Biochemist: One leucine on a target helix has several of the binder's aromatic rings gathered around it. The target is a DUF1659 domain-containing protein from Anaeromicrobium: MINMAVTSQSKSTKFKIVYSLGLDKDGKEVKKTKTYSNLKHNASNEDVYAVASSLIGLQSNTALEVAKLNESELISE

The starting design is a 92-residue minibinder: SSSAELAANLQKVLEDPSIAKALADFFENKKVKISYKNVDDKDEFFAKFVEKLLEKKEENGDKTITLEDIEDVLEELADELDITIEIFDAND

This is the structural model for those sequences.
Amino acid sequence: MINMAVTSQSKSTKFKIVYSLGLDKDGKEVKKTKTYSNLKHNASNEDVYAVASSLIGLQSNTALEVAKLNESELISE
Amino acid sequence: SSSAELAANLQKVLEDPSIAKALADFFENKKVKISYKNVDDKDEFFAKFVEKLLEKKEENGDKTITLEDIEDVLEELADELDITIEIFDAND
């Protein structure tokens, strides 16, 4: 049987913050997402969260979610 | 643009864990309320905030920054941009 290995190679990091803008006229929550792209792939979760928390703390909208997004290429050897 | 400037400055902070840790410690212990009456683009404010933090660290001889340093930067920005910034203890 052929020995097939799949590896991954990190390419980029982004993070996003989802904010609540309050309720619309129908009582539904209005959301806005801010995405910060083109970060080096080695940014740690802790550092990204600390930066996101600072951005959140310097504005008045409630943050609903902080997400780190890593893109990886999958390679079959 | 102010968004591109912010992205570049955030990259510099992510490369320096001591700033990220100081910011985390600050917002764990403090609450900040900002009136943005004269600021149309909040990314411009954030870019200037990060820029001044990087400058403050350089002034400290590339040592870490303190909670007092962050408060000083916020006060400098308030004066520079003619805005009101209020800083409270998180446990008040």
């Amino acid at each position: 049987m052929i020995n097939m290995a799949v590896t991954s190679q990190s390419k980029s990091t982004k993070f996003k913050i989802v904010y609540s803008l309050g309720l619309d006229k129908d009582g539904k929550e209005v959301k806005k997402t801010k995405t910060y792209s083109n970060l080096k792939h080695n940014a740690s979760n802790e550092d990204v969260y600390a930066v996101a928390s600072s951005l959140i703390g310097l504005q008045s909208n409630t943050a609903l979610e902080v997400a780190k997004l890593n893109e990886s290429e999958l390679i079959s050897e | 643009s102010s968004s591109a400037e912010l992205a570049a400055n955030l990259q510099k902070v992510l490369e320096d864990p001591s700033i990220a840790k100081a910011l985390a410690d600050f917002f764990e212990n403090k609450k900040v309320k900002i009136s943005y009456k004269n600021v149309d683009d909040k990314d411009e404010f954030f870019a200037k905030f990060v820029e001044k933090l990087l400058e403050k660290k350089e002034e400290n001889g590339d040592k870490t920054i303190t909670l007092e340093d962050i408060e000083d930067v916020l006060e400098e920005l308030a004066d520079e941009l003619d805005i009101t910034i209020e800083i409270f203890d998180a446990n008040d």

Structural biologist: That is the target's Leu58, met by the binder's Phe27, Ile34, Phe45, Phe46 and Phe49. Every structure and outcome here is computed, and none is measured. Edited residues are always the binder's, and the partners they touch are the target's.

Biochemist: What about Leu14 to Tyr with Pro17 to Tyr? Leu14 lies against Leu39, Asp47, Val48 and Val51, while Pro17 grazes Asp47.

Structural biologist: Computed binding goes down, and no reliable pose emerges. Two bulky, hydroxyl-bearing rings may be too much here.

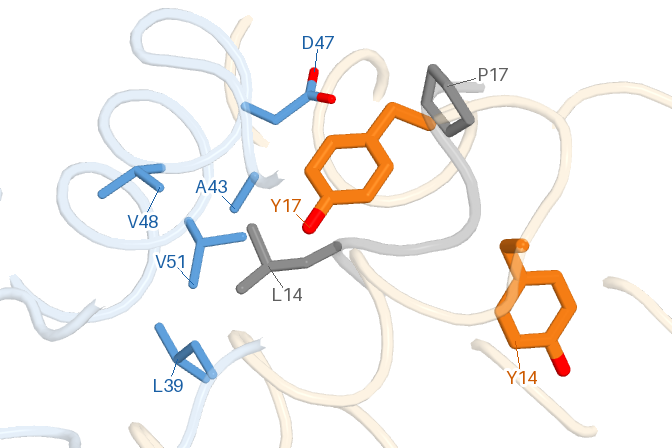
Leu14 to Tyr and Pro17 to Tyr near target Leu39, Asp47 and Val51, with old side chains gray, new ones orange and the target blue. Only one of the repeated predictions is pictured each time, with dashes for its possible hydrogen bonds; some don't hold up in repeat predictions, and the text doesn't count them.

Biochemist: And Leu23 to Phe with Ala24 to Ser? Leu23 rests on Ser54, and Ala24 brushes Ala50.

Structural biologist: The variant is inferior by the score. Its placement is uncertain, so crowding against the target helix is only a guess.

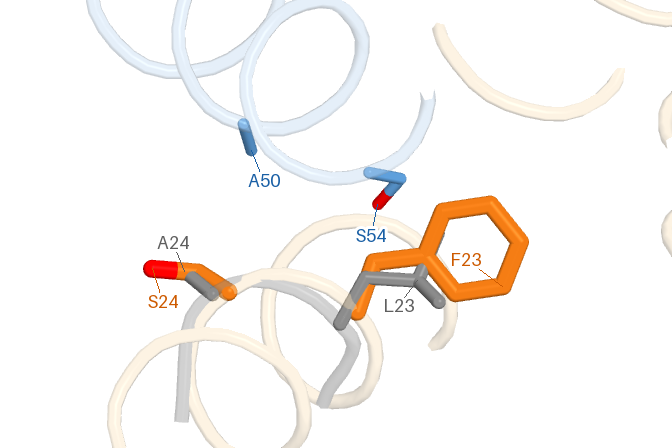
Leu23 to Phe and Ala24 to Ser beside target Ala50 and Ser54.

Biochemist: Phe27 covers Ser54, Gly57 and Leu58, and Phe46 covers Leu55 and Leu58. Suppose Phe27 goes to Met and Phe46 to Leu?

Structural biologist: That is predicted to weaken binding, again without a dependable pose. Losing both rings may leave Leu58 poorly enclosed.

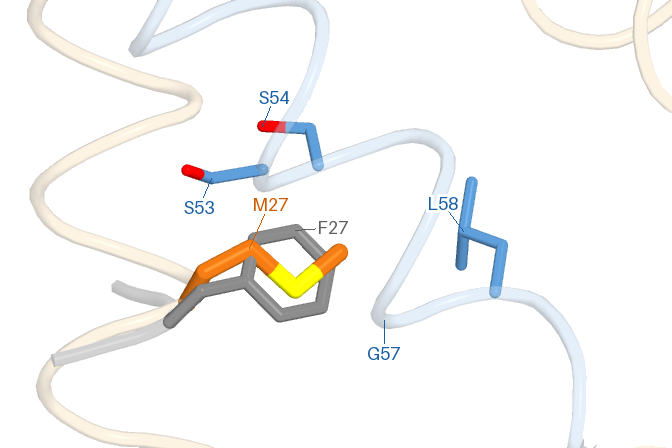
Phe27 to Met near target Ser54, Gly57 and Leu58.

Biochemist: Ser3 to Gln and Thr84 to Pro? Neither old residue has a lasting partner.

Structural biologist: Computed binding goes up, and this becomes the working design. The binder's Val32 now reaches Leu58, but neither new residue holds the target, so the contacts leave the cause unclear.

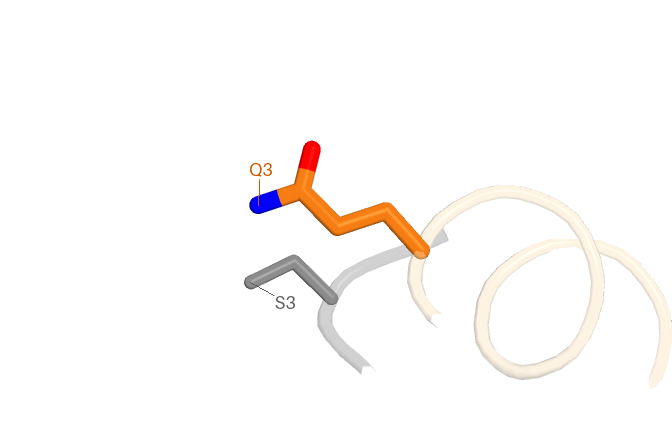
Ser3 to Gln, with no target residue close enough to draw.

Biochemist: Leu10 to Ala, Val13 to Ala and Phe27 to His? Leu10 leans on the target's Tyr36, Val13 skims Val51, and Phe27 spans Ser54 to Leu58.

Structural biologist: It is far inferior by the score, with no trustworthy pose. Hydrophobic surface is probably lost at both ends of the interface.

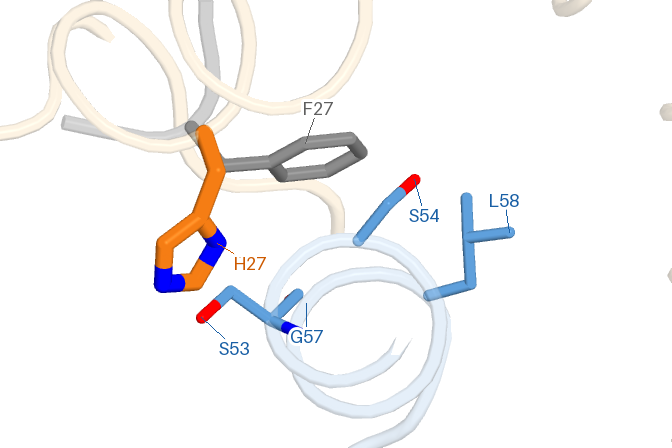
Phe27 to His near target Ser54, Gly57 and Leu58.

Biochemist: Ala7 only just reaches Ser37, Asn38 and Leu39. What does Ala7 to Glu do?

Structural biologist: It is predicted to strengthen binding and joins the working design. Glu7 lies along the target's Tyr36 and Ser37, hydrogen-bonding to Asn38 and the Ser37 backbone. A long side chain tipped with acceptors seems to suit this polar loop, although the binder's Glu15 loses its salt bridge to Lys40.

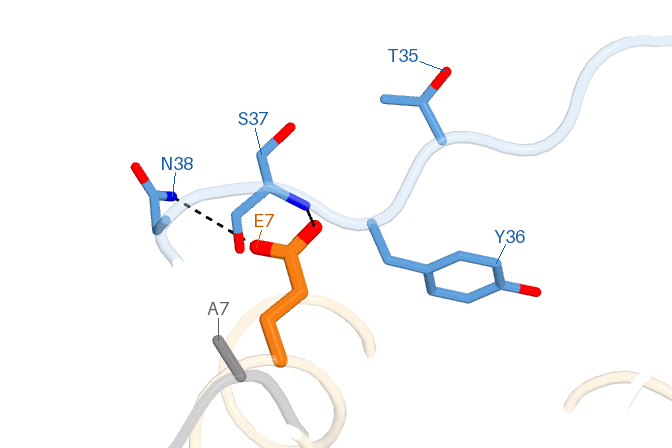
Ala7 to Glu beside target Tyr36, Ser37 and Asn38.

Biochemist: Then Glu7 to Ala, Phe27 to Tyr and Phe46 to Thr? Glu7 holds that loop, and both rings touch Leu58.

Structural biologist: Computed binding goes down. Ala7 releases the loop, Tyr27 loses Leu58, and Thr46 keeps Leu58 but loses Leu55 and Gln59. Any of these could contribute.

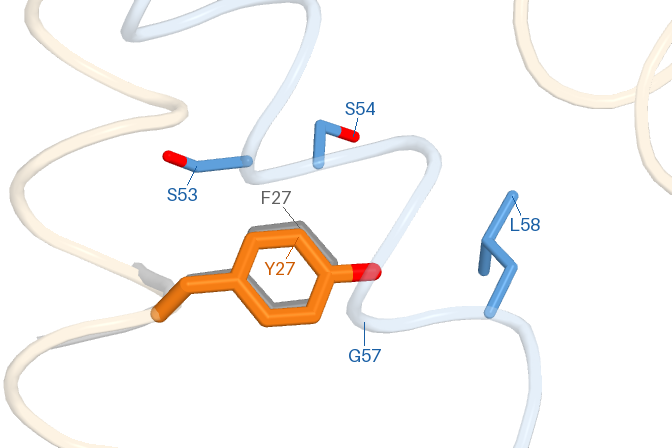
Phe27 to Tyr near target Ser54, Gly57 and Leu58.

Biochemist: Leu14 to Ile? The leucine now sits among Leu39, Ala43, Asp47, Val48 and Val51.

Structural biologist: Computed binding is about level, so Leu14 stays. Isoleucine meets the same partners, suggesting this largely nonpolar patch accepts either branching pattern.

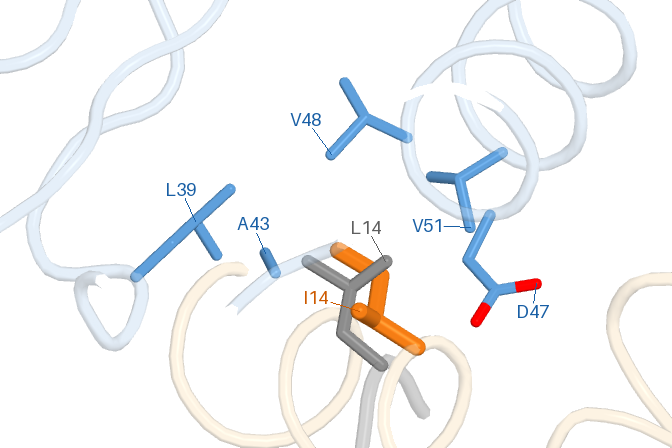
Leu14 to Ile among target Leu39, Ala43, Asp47, Val48 and Val51.

Biochemist: Leu14 to Phe, Glu15 to Arg and Leu74 to Phe? Leu14 fills that patch, Glu15 touches His41, and Leu74 grazes Leu58.

Structural biologist: By the score it is much the same, and the working design stands. Phe14 adds Lys40 and Phe74 settles on Leu58, while Arg15 hardly reaches Lys40, a like charge. Gains and losses may cancel.

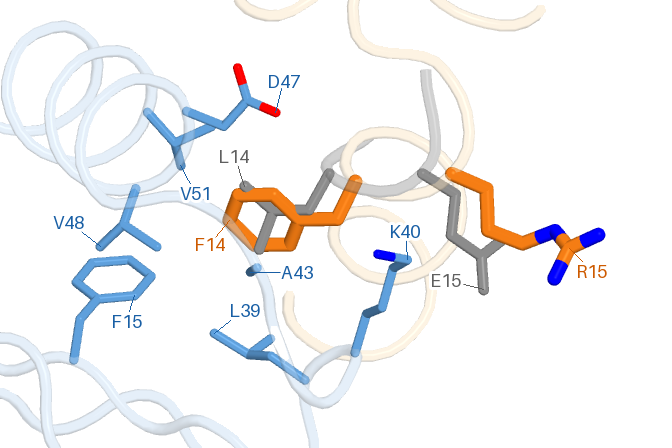
Leu14 to Phe and Glu15 to Arg near target Leu39, Lys40 and Val51.

Biochemist: Gln3 to Lys with the binder's Tyr36 to Ala? They hydrogen-bond to the backbones of Thr35 and Leu58, respectively.

Structural biologist: The pair is predicted to weaken binding. Lys3 keeps its bond, but Ala36 makes none, and the binder's Ile34 leaves Leu58. The missing tyrosine is the likelier cause.

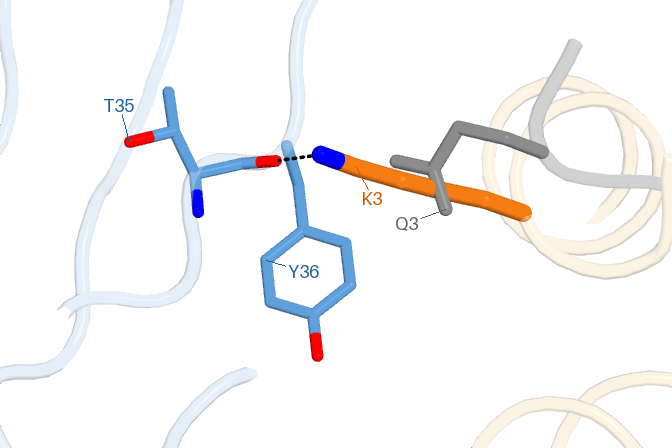
Gln3 to Lys beside target Thr35 and Tyr36.

Biochemist: Leu10 to Val and Val32 to Ala? Leu10 contacts the target's Phe15 and Tyr36, and Val32 contacts Leu58.

Structural biologist: That variant is inferior by the score. Val10 keeps both partners and adds Leu39 and Val51. Ala32 trades Leu58 for a backbone hydrogen bond with Gly57, perhaps a poor exchange.

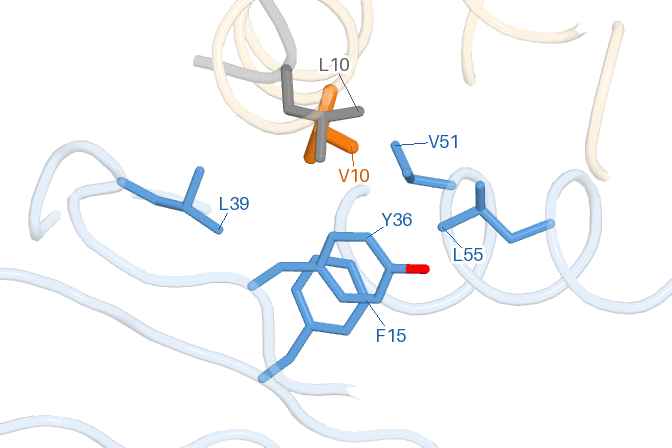
Leu10 to Val near target Phe15, Tyr36, Leu39 and Val51.

Biochemist: Glu7 to Gln with Phe45 to Leu? Glu7 bonds to Ser37 and Asn38, and Phe45 presses on Leu58.

Structural biologist: Computed binding goes down sharply. Gln7 keeps only the Ser37 backbone bond, and Leu45 scarcely reaches Leu58. Both ends of the interface seem to loosen.

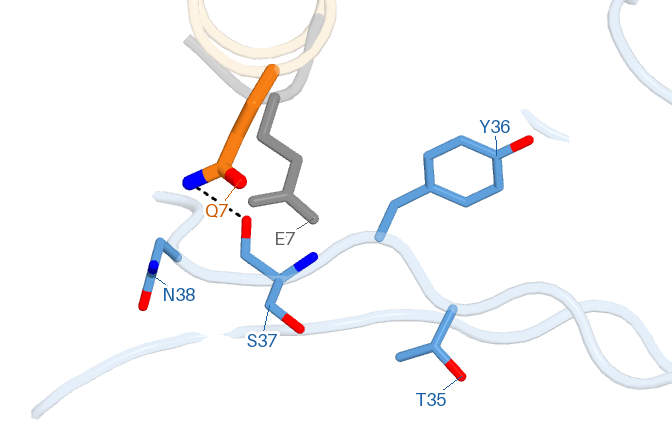
Glu7 to Gln beside target Tyr36, Ser37 and Asn38.

Biochemist: Glu7 to Asp, at the same loop, with Phe46 to Arg? Phe46 lies on Leu55, Leu58 and Gln59.

Structural biologist: This is predicted to weaken binding. Asp7 makes neither hydrogen bond, probably because it is shorter. Arg46 bonds to Tyr19 and the Leu55 backbone, but putting a charge among leucines may be costly.

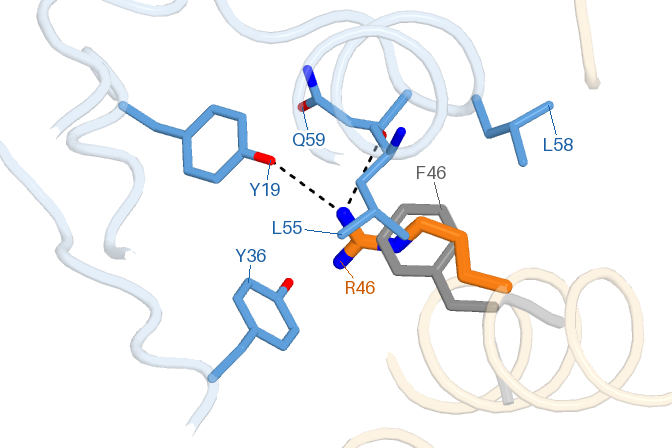
Phe46 to Arg near target Tyr19, Leu55 and Leu58.

Biochemist: Leu10 to Ala, Gln11 to Tyr and Glu15 to Asn? Leu10 meets the target's Phe15 and Tyr36, Gln11 bonds to the Lys40 and His41 backbones, and Glu15 touches His41.

Structural biologist: The variant is far inferior by the score and has no convincing pose. Both variants with Ala10 fare badly, hinting that this position needs some bulk, though neither isolates it.

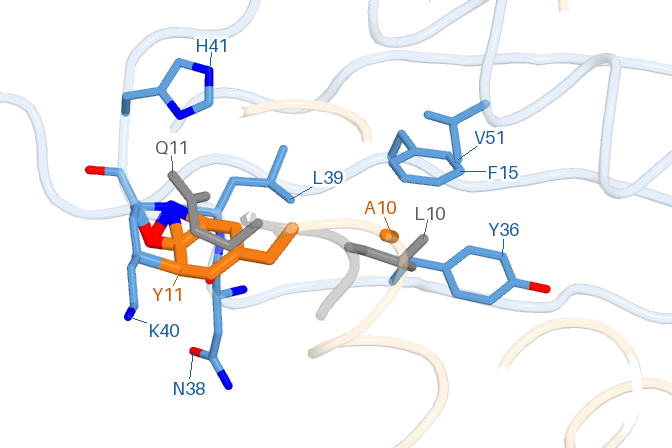
Gln11 to Tyr and Leu10 to Ala near target Phe15, Tyr36, Lys40 and His41.

Biochemist: Pro17 to His and Leu23 to His? Pro17 brushes Asp47, and Leu23 sits on Ser54.

Structural biologist: Computed binding goes down, even though His17 hydrogen-bonds to Asp47 and His23 keeps Ser54. The contacts don't explain it.

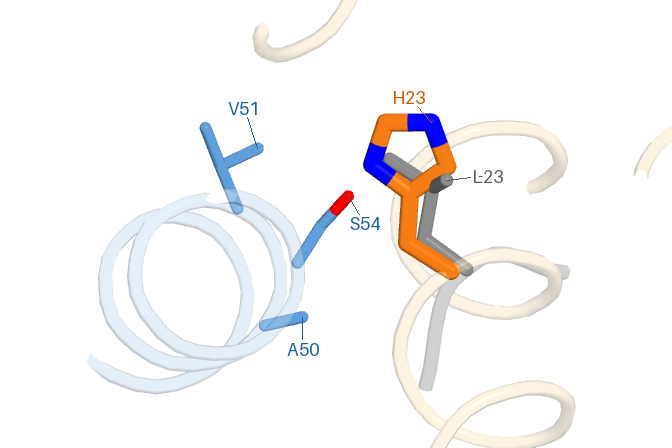
Leu23 to His near target Ala50, Val51 and Ser54.

Biochemist: Ala24 to Pro with Leu74 to Phe? The old residues lightly touch Ala50 and Leu58, respectively.

Structural biologist: That is predicted to weaken binding greatly, although both contacts become closer. Phe74 appears in an earlier neutral variant, so I suspect the proline, which breaks backbone hydrogen bonding within the binder's second helix.

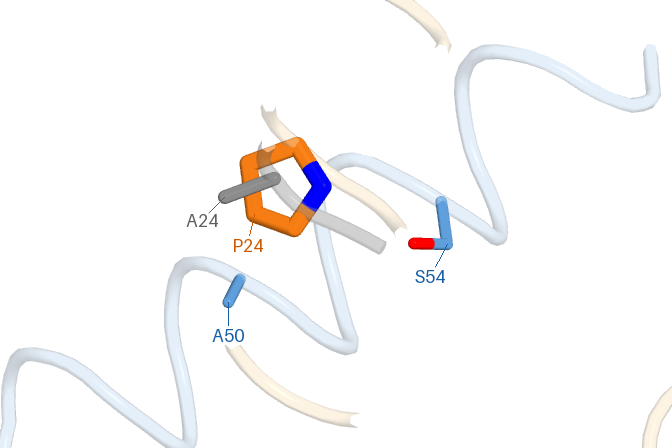
Ala24 to Pro beside target Ala50 and Ser54.

Biochemist: Leu10 to Val, Ala20 to Val and Glu75 to Asn? Leu10 meets the target's Phe15 and Tyr36, Ala20 meets Asp47, and Glu75 has no steady partner.

Structural biologist: It is superior by the score and becomes the working design. Val10 touches the target only lightly, Val20 stays on Asp47, Asn75 remains free, and the binder's Glu15 regains its Lys40 salt bridge. Valine may fill the space at 20 better, but no edit can take sole credit.

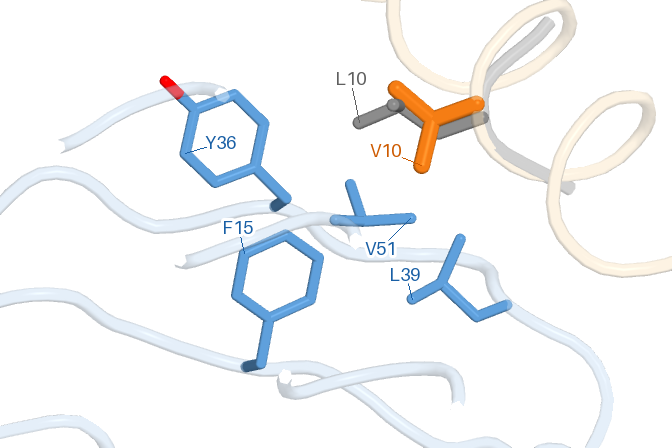
Leu10 to Val near target Phe15, Tyr36, Leu39 and Val51.

Biochemist: Gln11 to Ala with Phe46 to Ile? Gln11 lies on Leu39 and Lys40, bonding to the latter's backbone, and Phe46 covers Leu55 and Leu58.

Structural biologist: Computed binding goes up, and both edits are kept. Ala11 skims the loop, Ile46 retains Leu58, and Glu7 lets go of Ser37. The binder's Val10 now packs against the target's Phe15 and Tyr36, and Leu14 also reaches Phe15. A smaller residue at 11 may let the first helix settle closer.

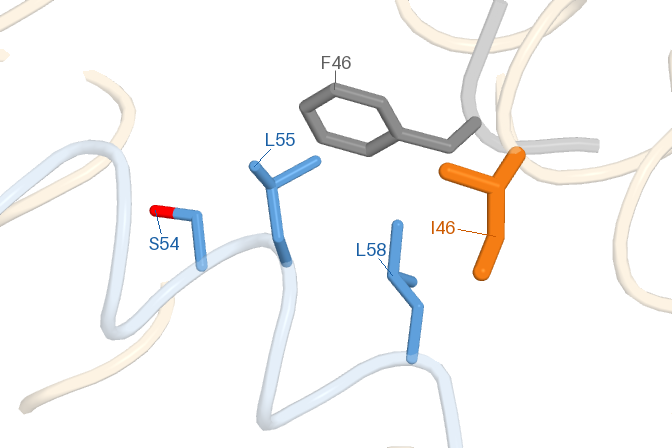
Phe46 to Ile near target Ser54, Leu55 and Leu58.

Biochemist: Which design is best overall?

Structural biologist: That one, far superior to the start by the score and with a confidently predicted interface. It carries Gln3, Glu7, Val10, Ala11, Val20, Ile46, Asn75 and Pro84: SSQAELEANVAKVLEDPSIVKALADFFENKKVKISYKNVDDKDEFIAKFVEKLLEKKEENGDKTITLEDIEDVLNELADELDIPIEIFDAND

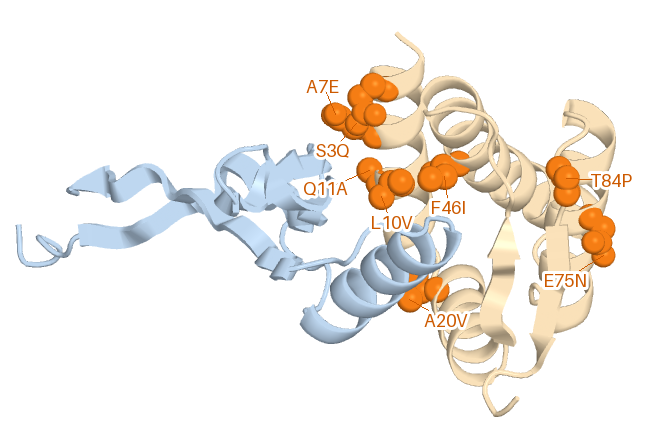
The final complex, with the target pale blue, the binder pale orange and side chains that differ from the start as orange spheres.

Biochemist: So what does this target want from a binder?

Structural biologist: The predictions favor two hydrophobic anchors. One surrounds the target's Leu58 with the binder's Phe27, Ile34, Ile46 and Phe49, while the binder's Tyr36 bonds to its backbone. The other sets valine or leucine at 10 against the target's Phe15 and Tyr36, and leucine or isoleucine at 14 against Leu39, Val48 and Val51. Between them, the binder's Val20 and Leu23 line the target helix. Glutamate is favored at 7, though its final contact is packing on the target's Tyr36.

Judging from combined edits, the predictions disfavor alanine at binder positions 10, 32 and 36, replacing Phe27 or Phe45, rings at 17 and 23 in the second helix, threonine or arginine at 46, and proline at 24.